# Single changes in a nanobody against an archaeal DUF356 protein

The target is a DUF356 domain-containing protein from Archaea: MFLTSIMKKIKGDEEGVIIAFRNKPKTESKDMKRFCNRLYGYRDHSQKGKYIYERKGLLDEIPNILINPIRSIIIVKKNDAEKILEFLKEFDAEVFFKEIKLQKEDLEKLENHKP

The starting binder is a nanobody, numbered sequentially along its chain: EVQLVESGGGLVQPGRSLTLSCAASGFTFDLALLGWYRQAPGKQRELVAAIVLLATVYADSVKGRFTISRDNAKNSIYLQMNSLRPEDTALYYCAKAEDGQWVNLKRMNFDYWGQGTQVTVSS

Structure prediction before any mutation:
Amino acid sequence: MFLTSIMKKIKGDEEGVIIAFRNKPKTESKDMKRFCNRLYGYRDHSQKGKYIYERKGLLDEIPNILINPIRSIIIVKKNDAEKILEFLKEFDAEVFFKEIKLQKEDLEKLENHKP
Amino acid sequence: EVQLVESGGGLVQPGRSLTLSCAASGFTFDLALLGWYRQAPGKQRELVAAIVLLATVYADSVKGRFTISRDNAKNSIYLQMNSLRPEDTALYYCAKAEDGQWVNLKRMNFDYWGQGTQVTVSS
């Protein structure tokens, strides 16, 4: 058995990316609503709430850890970070991102992500 | 220390292709925001292409002709330049943005620069 393989197994970590974003201060409310709906999803109420439709956002499709209550900080696996960054590029927003080492707890949350 | 070393420039005829390489060191490569700028005589530097992970950005003047790529195993980025035109004549720079800062992905600013490699497109 090669020492390099043993050392990787002993660490047990996987690579992730933490992504923070912020919209410009004077973003119009309809643009902000469209951004949030496309990112987080929303519940669409029809006929004064008689029918409720769940509309999925990007974060329903990509395993993630959303940091509450701020909700503008997202942790994903490194291979998924590109999808988040491409979404954020569509909006005139500022982004901060950095590679992080995922702990076992984080990996469990990401692997058990439910739409 | 951030180091960026460009290579692959030269004299080529219009319509031909050329590949630029940039070897990088002194930073964590995989998530770095890297790109290519160019500067023609008497003009300001302009963005040609940028890459972070697999997300890419291109100047309108090069879309469809140029392709930026990265090879994490070699700590390198490349610029494949096809259908070269005389107006592509410039000094081409590899560039890196500072880590750990807020960036606008539509309007990227770069902080570190290589020495450049000359590309001349002429008959």

Every structure and outcome here comes from computation, not from experiment.

Mutant 1. We begin in the binder's CDR3 loop, with valine in place of Gly100. The starting design cannot be placed reliably on the target, so we cannot say what the glycine touches. Predicted affinity falls. The mutant's placement is also uncertain, leaving no contacts to explain the drop.

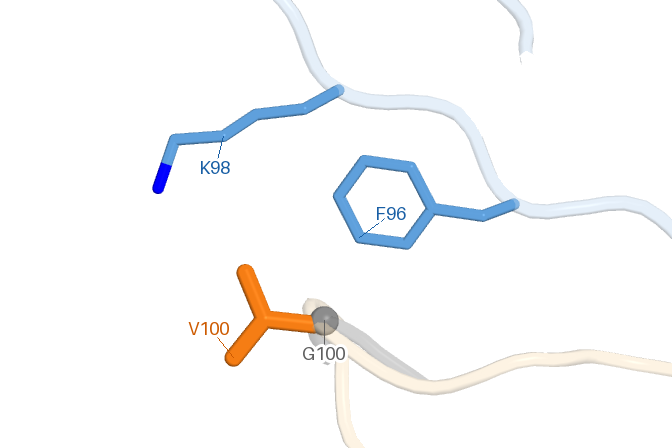
Valine in place of Gly100, with the old side chain in gray, the new one in orange and target residues Phe96 and Lys98 in blue. Here and below, any dashes link polar atoms that lie close in one sampled model; the text goes by what most predictions agree on, which may be fewer bonds.

Mutant 2. Back on the starting design, we put glutamate in place of Leu53, a CDR2 residue whose partners are unknown. This mutant underperforms in silico. It has no dependable binding position, so any penalty for the added charge is conjecture.

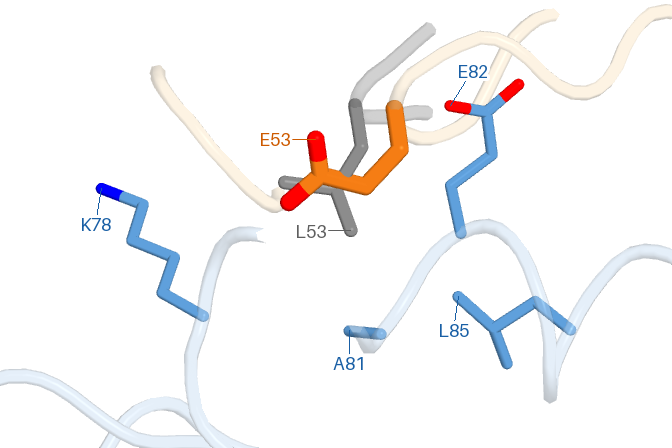
Glutamate in place of Leu53, with target residues Lys78, Ala81, Glu82 and Leu85.

Mutant 3. At the same position, we try tryptophan in place of Leu53. The predicted effect is negative, and the fit remains unresolved. Since an acid and a large aromatic both trail leucine, a medium-sized nonpolar side chain may be preferred.

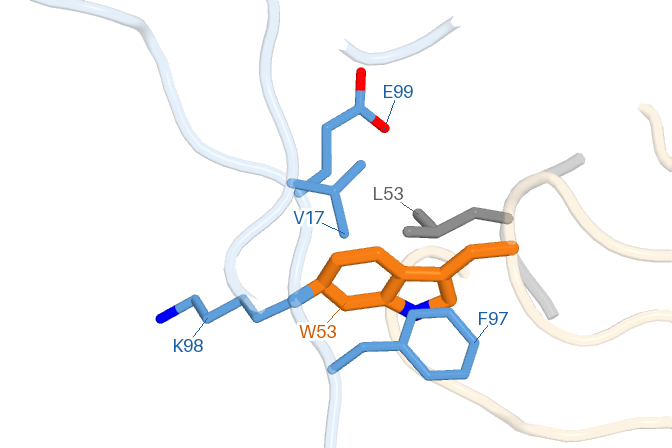
Tryptophan in place of Leu53, with the old binder laid onto the new pose and target residues Val17, Phe97, Lys98 and Glu99.

Mutant 4. In CDR3, we put glutamate in place of Trp102, whose contacts we cannot assign. The change is computed to be unfavorable. No trustworthy complex emerges, though giving up a broad ring for a charge could plausibly cost packing surface.

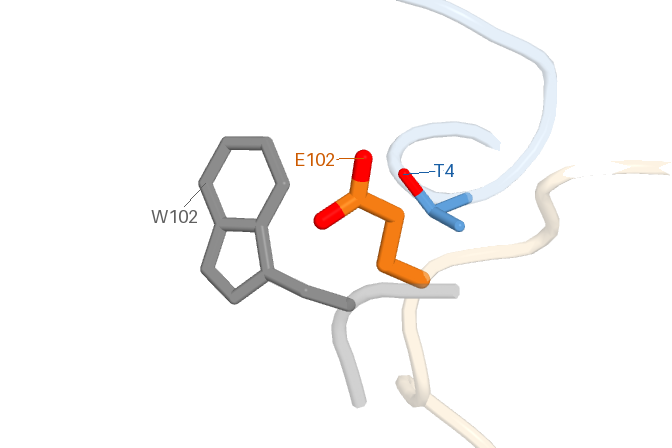
Glutamate in place of Trp102, with the old binder overlaid on the new pose and target residue Thr4.

Mutant 5. What about leucine in place of Trp102, which keeps the position hydrophobic? Against the starting design, predicted affinity falls. We still lack a reliable structure, but the result suggests that nonpolar character alone cannot replace tryptophan.

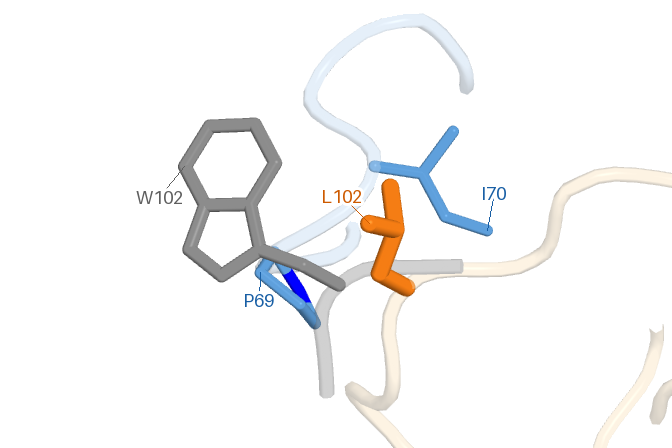
Leucine in place of Trp102, with the old binder overlaid on the new pose and target residues Pro69 and Ile70.

Mutant 6. Next comes aspartate in place of Thr56, a CDR2 residue with no established partner. The mutant underperforms in silico. How it meets the target is unclear, and so is the cause.

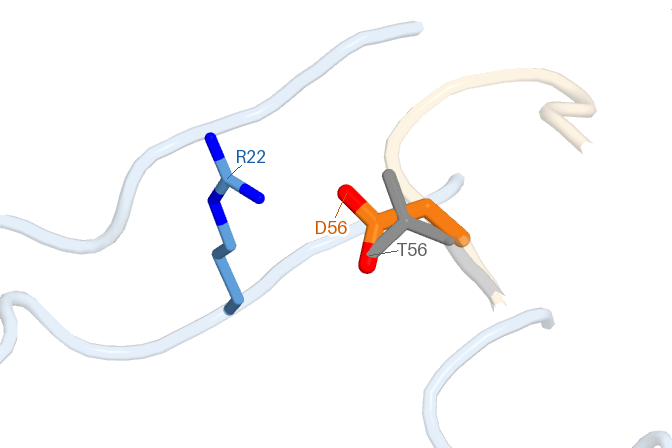
Aspartate in place of Thr56, with the old binder superimposed on the new pose and target residue Arg22.

Mutant 7. Now take proline in place of Arg107 in CDR3, where the arginine's contacts are undetermined. Here the predicted effect is negative. Proline removes a positive charge and restricts the backbone, and either might matter, but there is no firm interface to check.

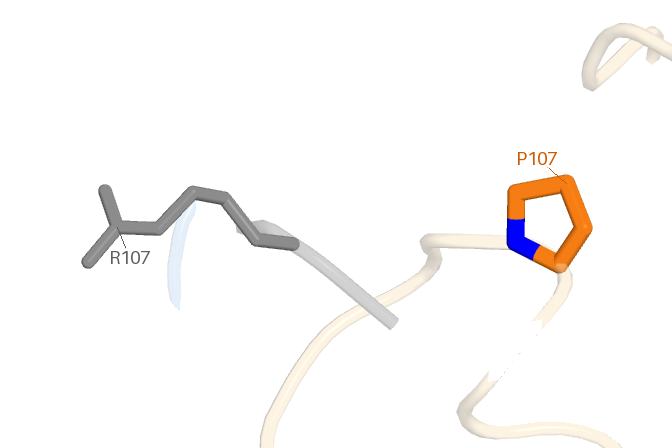
Proline in place of Arg107, with the old binder laid onto the new pose and no target residue near enough to draw.

Mutant 8. Isoleucine in place of Val103 adds one carbon at a CDR3 position whose neighbors are uncertain. Predicted affinity stays about level, and we keep valine. The extra bulk does not settle where the binder sits.

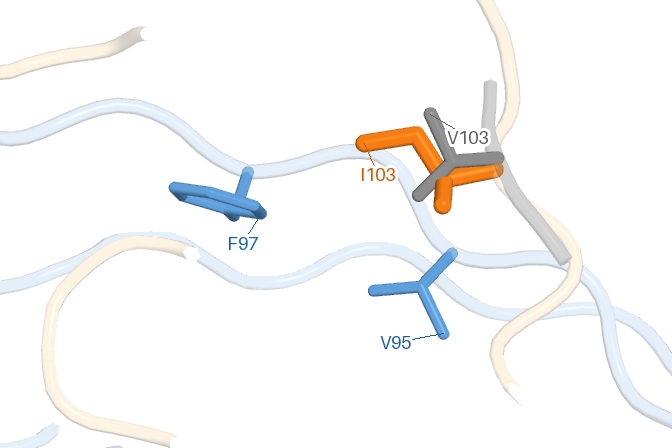
Isoleucine in place of Val103, with target residues Val95 and Phe97.

Mutant 9. We return to the CDR3 tryptophan, still without known contacts, and put aspartate in place of Trp102. This is computed to be unfavorable, and the placement stays doubtful. With both acids and leucine doing worse, we can tentatively infer that the ring's size or aromatic character matters.

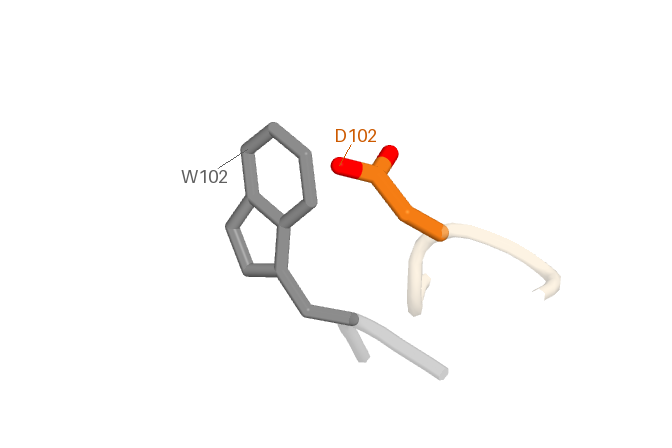
Aspartate in place of Trp102, with the old binder laid onto the new pose and no target residue near enough to draw.

Mutant 10. Isoleucine in place of Leu105 alters the branching of another CDR3 residue with unassigned partners. Predicted affinity falls. Without a credible complex, we can only suspect shape, since the two side chains are alike in size.

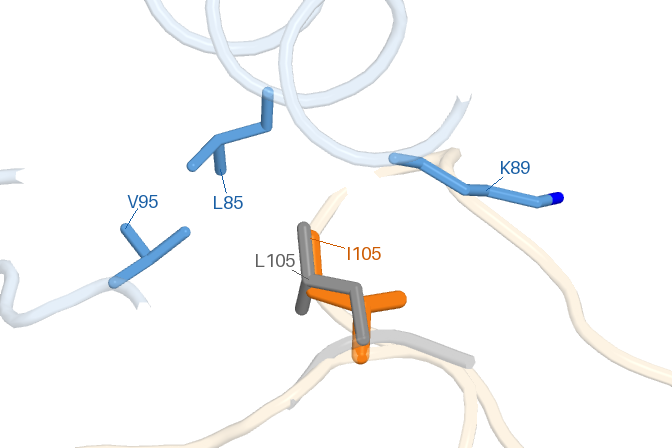
Isoleucine in place of Leu105, with target residues Leu85, Lys89 and Val95.

Mutant 11. Consider asparagine in place of Arg107, whose contacts remain unknown. The predicted effect is roughly neutral, so the starting design is still the best design so far. The binding position is again unresolved, but losing the charge appears tolerable, which suggests that proline's drawback lies in the backbone.

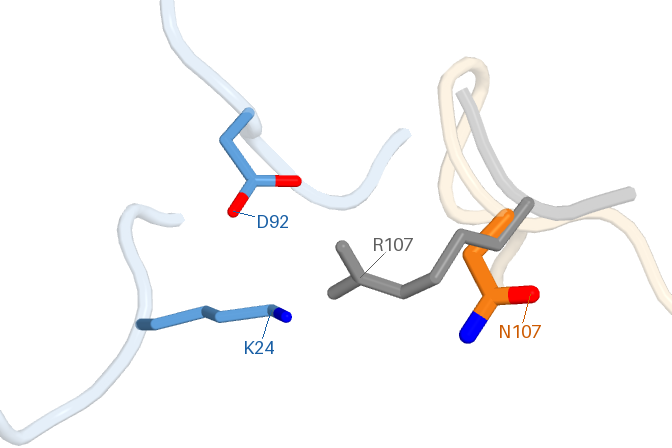
Asparagine in place of Arg107, with target residues Lys24 and Asp92.

Mutant 12. Now we put phenylalanine in place of Leu105, again with no known contacts for the leucine. Predicted affinity rises sharply, and this becomes the best design so far. The binder now takes a well-defined position, with its Phe105 resting against the target's Lys89, in a helix, and Val95, in a strand. A flat ring probably spans the space between the lysine's hydrocarbon stem and the valine better than leucine or isoleucine can.

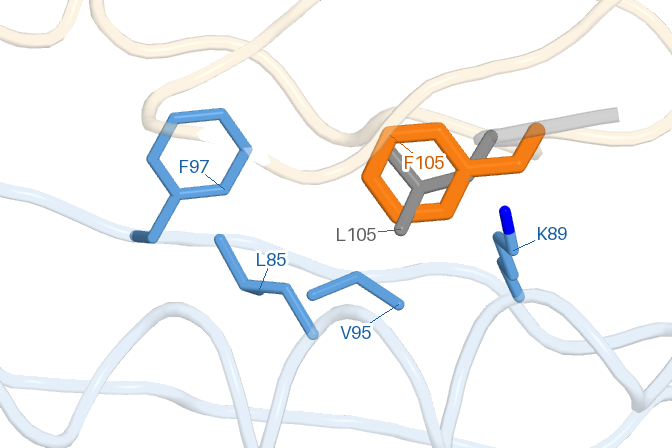
Phenylalanine in place of Leu105, with target residues Leu85, Lys89, Val95 and Phe97.

Mutant 13. Keeping Phe105, we try arginine in place of Ala55, a CDR2 residue that lies against Glu86 on the target's helix. The mutant underperforms badly in silico, and alanine stays. The binder can no longer be placed with confidence. Although a nearby glutamate might attract arginine, the long side chain may simply have too little room.

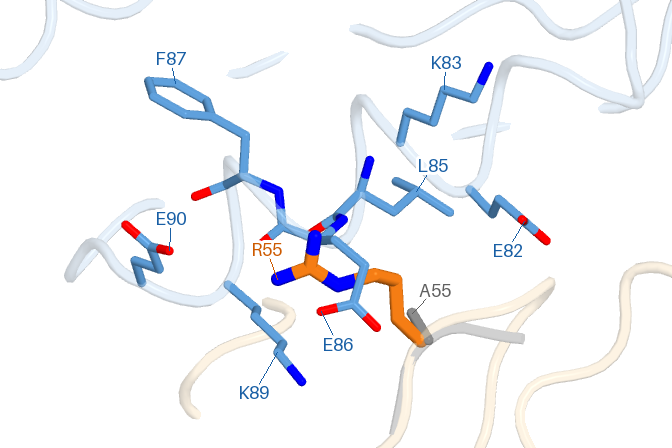
Arginine in place of Ala55, with the mutant laid onto the earlier design's pose and target residues including Glu82, Leu85, Glu86 and Lys89.

Mutant 14. Next is methionine in place of Leu53, which now touches the target's Ala81 and Glu82. Predicted affinity hardly moves, so we retain leucine. Methionine holds both contacts and also reaches target Lys78, while binder Leu31 loses touch with target Phe97. The gain and the loss may cancel.

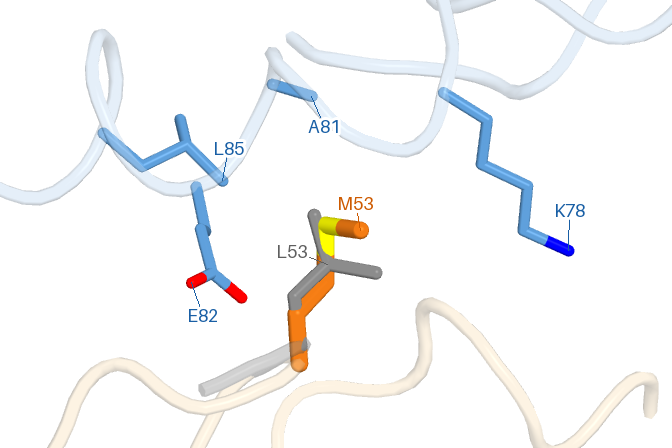
Methionine in place of Leu53, with target residues Lys78, Ala81, Glu82 and Leu85.

Mutant 15. In CDR1, we put tyrosine in place of Leu31, which nestles against the target's Val17, Phe97, Lys98 and Glu99. The change is computed to be strongly unfavorable and is dropped. The binder loses its defined position, perhaps because a larger, rigid ring with a polar tip cannot fit where leucine does.

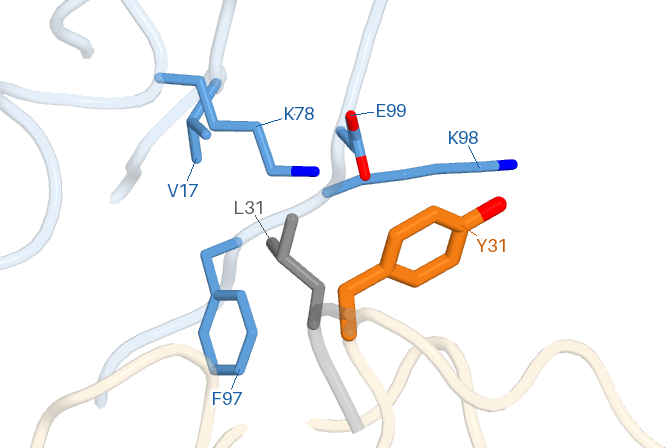
Tyrosine in place of Leu31, with target residues Val17, Lys78, Phe97, Lys98 and Glu99.

Mutant 16. Now we try valine in place of Ala55, whose partner is target Glu86. This mutant outperforms the best design so far in silico, and we carry it forward. Valine touches Glu82 and Leu85 as well as Glu86. Elsewhere, binder Val57 meets target Lys89 and binder Val103 meets target Phe97, while binder Phe105 parts from target Val95. A compact branched group likely fills space along the helix that alanine leaves empty and arginine overcrowds.

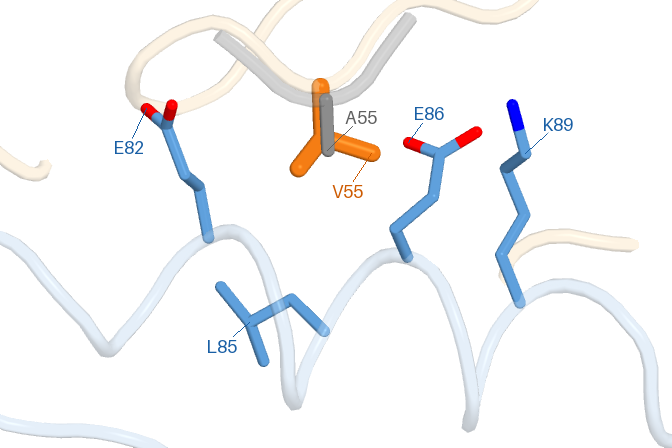
Valine in place of Ala55, with target residues Glu82, Leu85, Glu86 and Lys89.

Mutant 17. We turn to asparagine in place of Thr28, a CDR1 residue with no consistent hold on the target. The predicted effect is negligible, and threonine remains. Asparagine only grazes target Glu99, so the position is probably too peripheral for this change to matter.

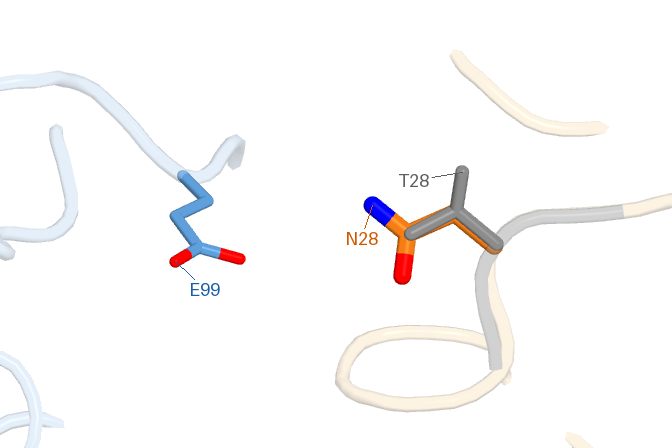
Asparagine in place of Thr28, with target residue Glu99.

Mutant 18. In CDR2, we put glycine in place of Leu54, which leans on target Glu82. The predicted effect is positive, and we keep the change. Glycine makes a backbone hydrogen bond to Glu82, while binder Leu31 gives up its contact with target Lys98. Removing the side chain may let the loop bend closer and offer the glutamate a polar partner.

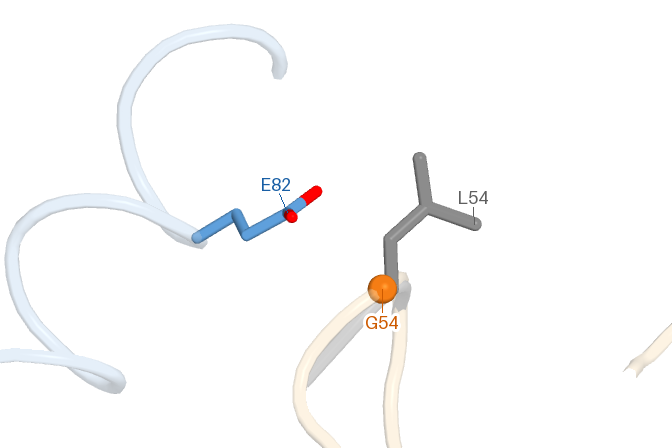
Glycine in place of Leu54, with target residue Glu82.

The best design overall has glycine in place of Leu54, valine in place of Ala55 and phenylalanine in place of Leu105. It far outperforms the starting design in silico, and its interface is predicted with confidence.

Its sequence is: EVQLVESGGGLVQPGRSLTLSCAASGFTFDLALLGWYRQAPGKQRELVAAIVLGVTVYADSVKGRFTISRDNAKNSIYLQMNSLRPEDTALYYCAKAEDGQWVNFKRMNFDYWGQGTQVTVSS

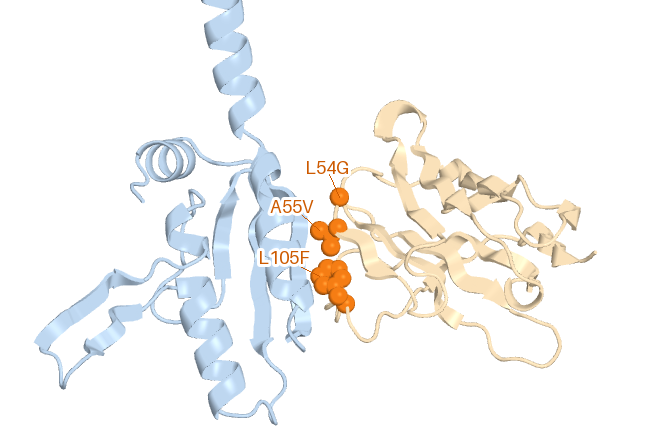
The whole final complex, with the target in pale blue, the binder in pale orange and the side chains that differ from the start as orange spheres.

So what does this target want from a binder? Along its helix, the predictions favor nonpolar side chains of modest size in CDR2. Binder Leu53 covers target Ala81 and Glu82, and methionine does about as well. Binder Val55 lies against target Glu82, Leu85, Glu86 and Lys89, while the flexible Gly54 offers its backbone to that same Glu82. The target's Lys89 is a hub, hydrogen-bonded to the backbone of binder Thr56 and flanked by binder Val57 and Phe105. At position 105, the predictions strongly favor the aromatic ring over leucine or isoleucine.

Across the target's strands, they favor keeping the binder's Trp102, which spreads over Ala20 to Arg22 and Glu94 to Phe96, and its Leu31, which meets Val17, Phe97 and Glu99. Binder Val52 and Val103 also touch target Phe97, and Val103 pairs backbone to backbone with target Val95.

Polar contacts complete the modelled interface. Binder Asp30 forms a salt bridge with target Lys78, and binder Lys106 rests on target Phe91 and Asp92. That aspartate also takes a hydrogen bond from binder Asn104 and a salt bridge from binder Arg107, although the arginine sits near the like charge of target Lys24. Of these binder positions only 107 is varied, and asparagine does about as well there in the starting design.

Finally, the predictions argue most strongly against arginine at binder position 55 and tyrosine at 31. With less structural support, they also disfavor valine at 100, glutamate or tryptophan at 53, aspartate at 56, proline at 107, and leucine or an acid at 102.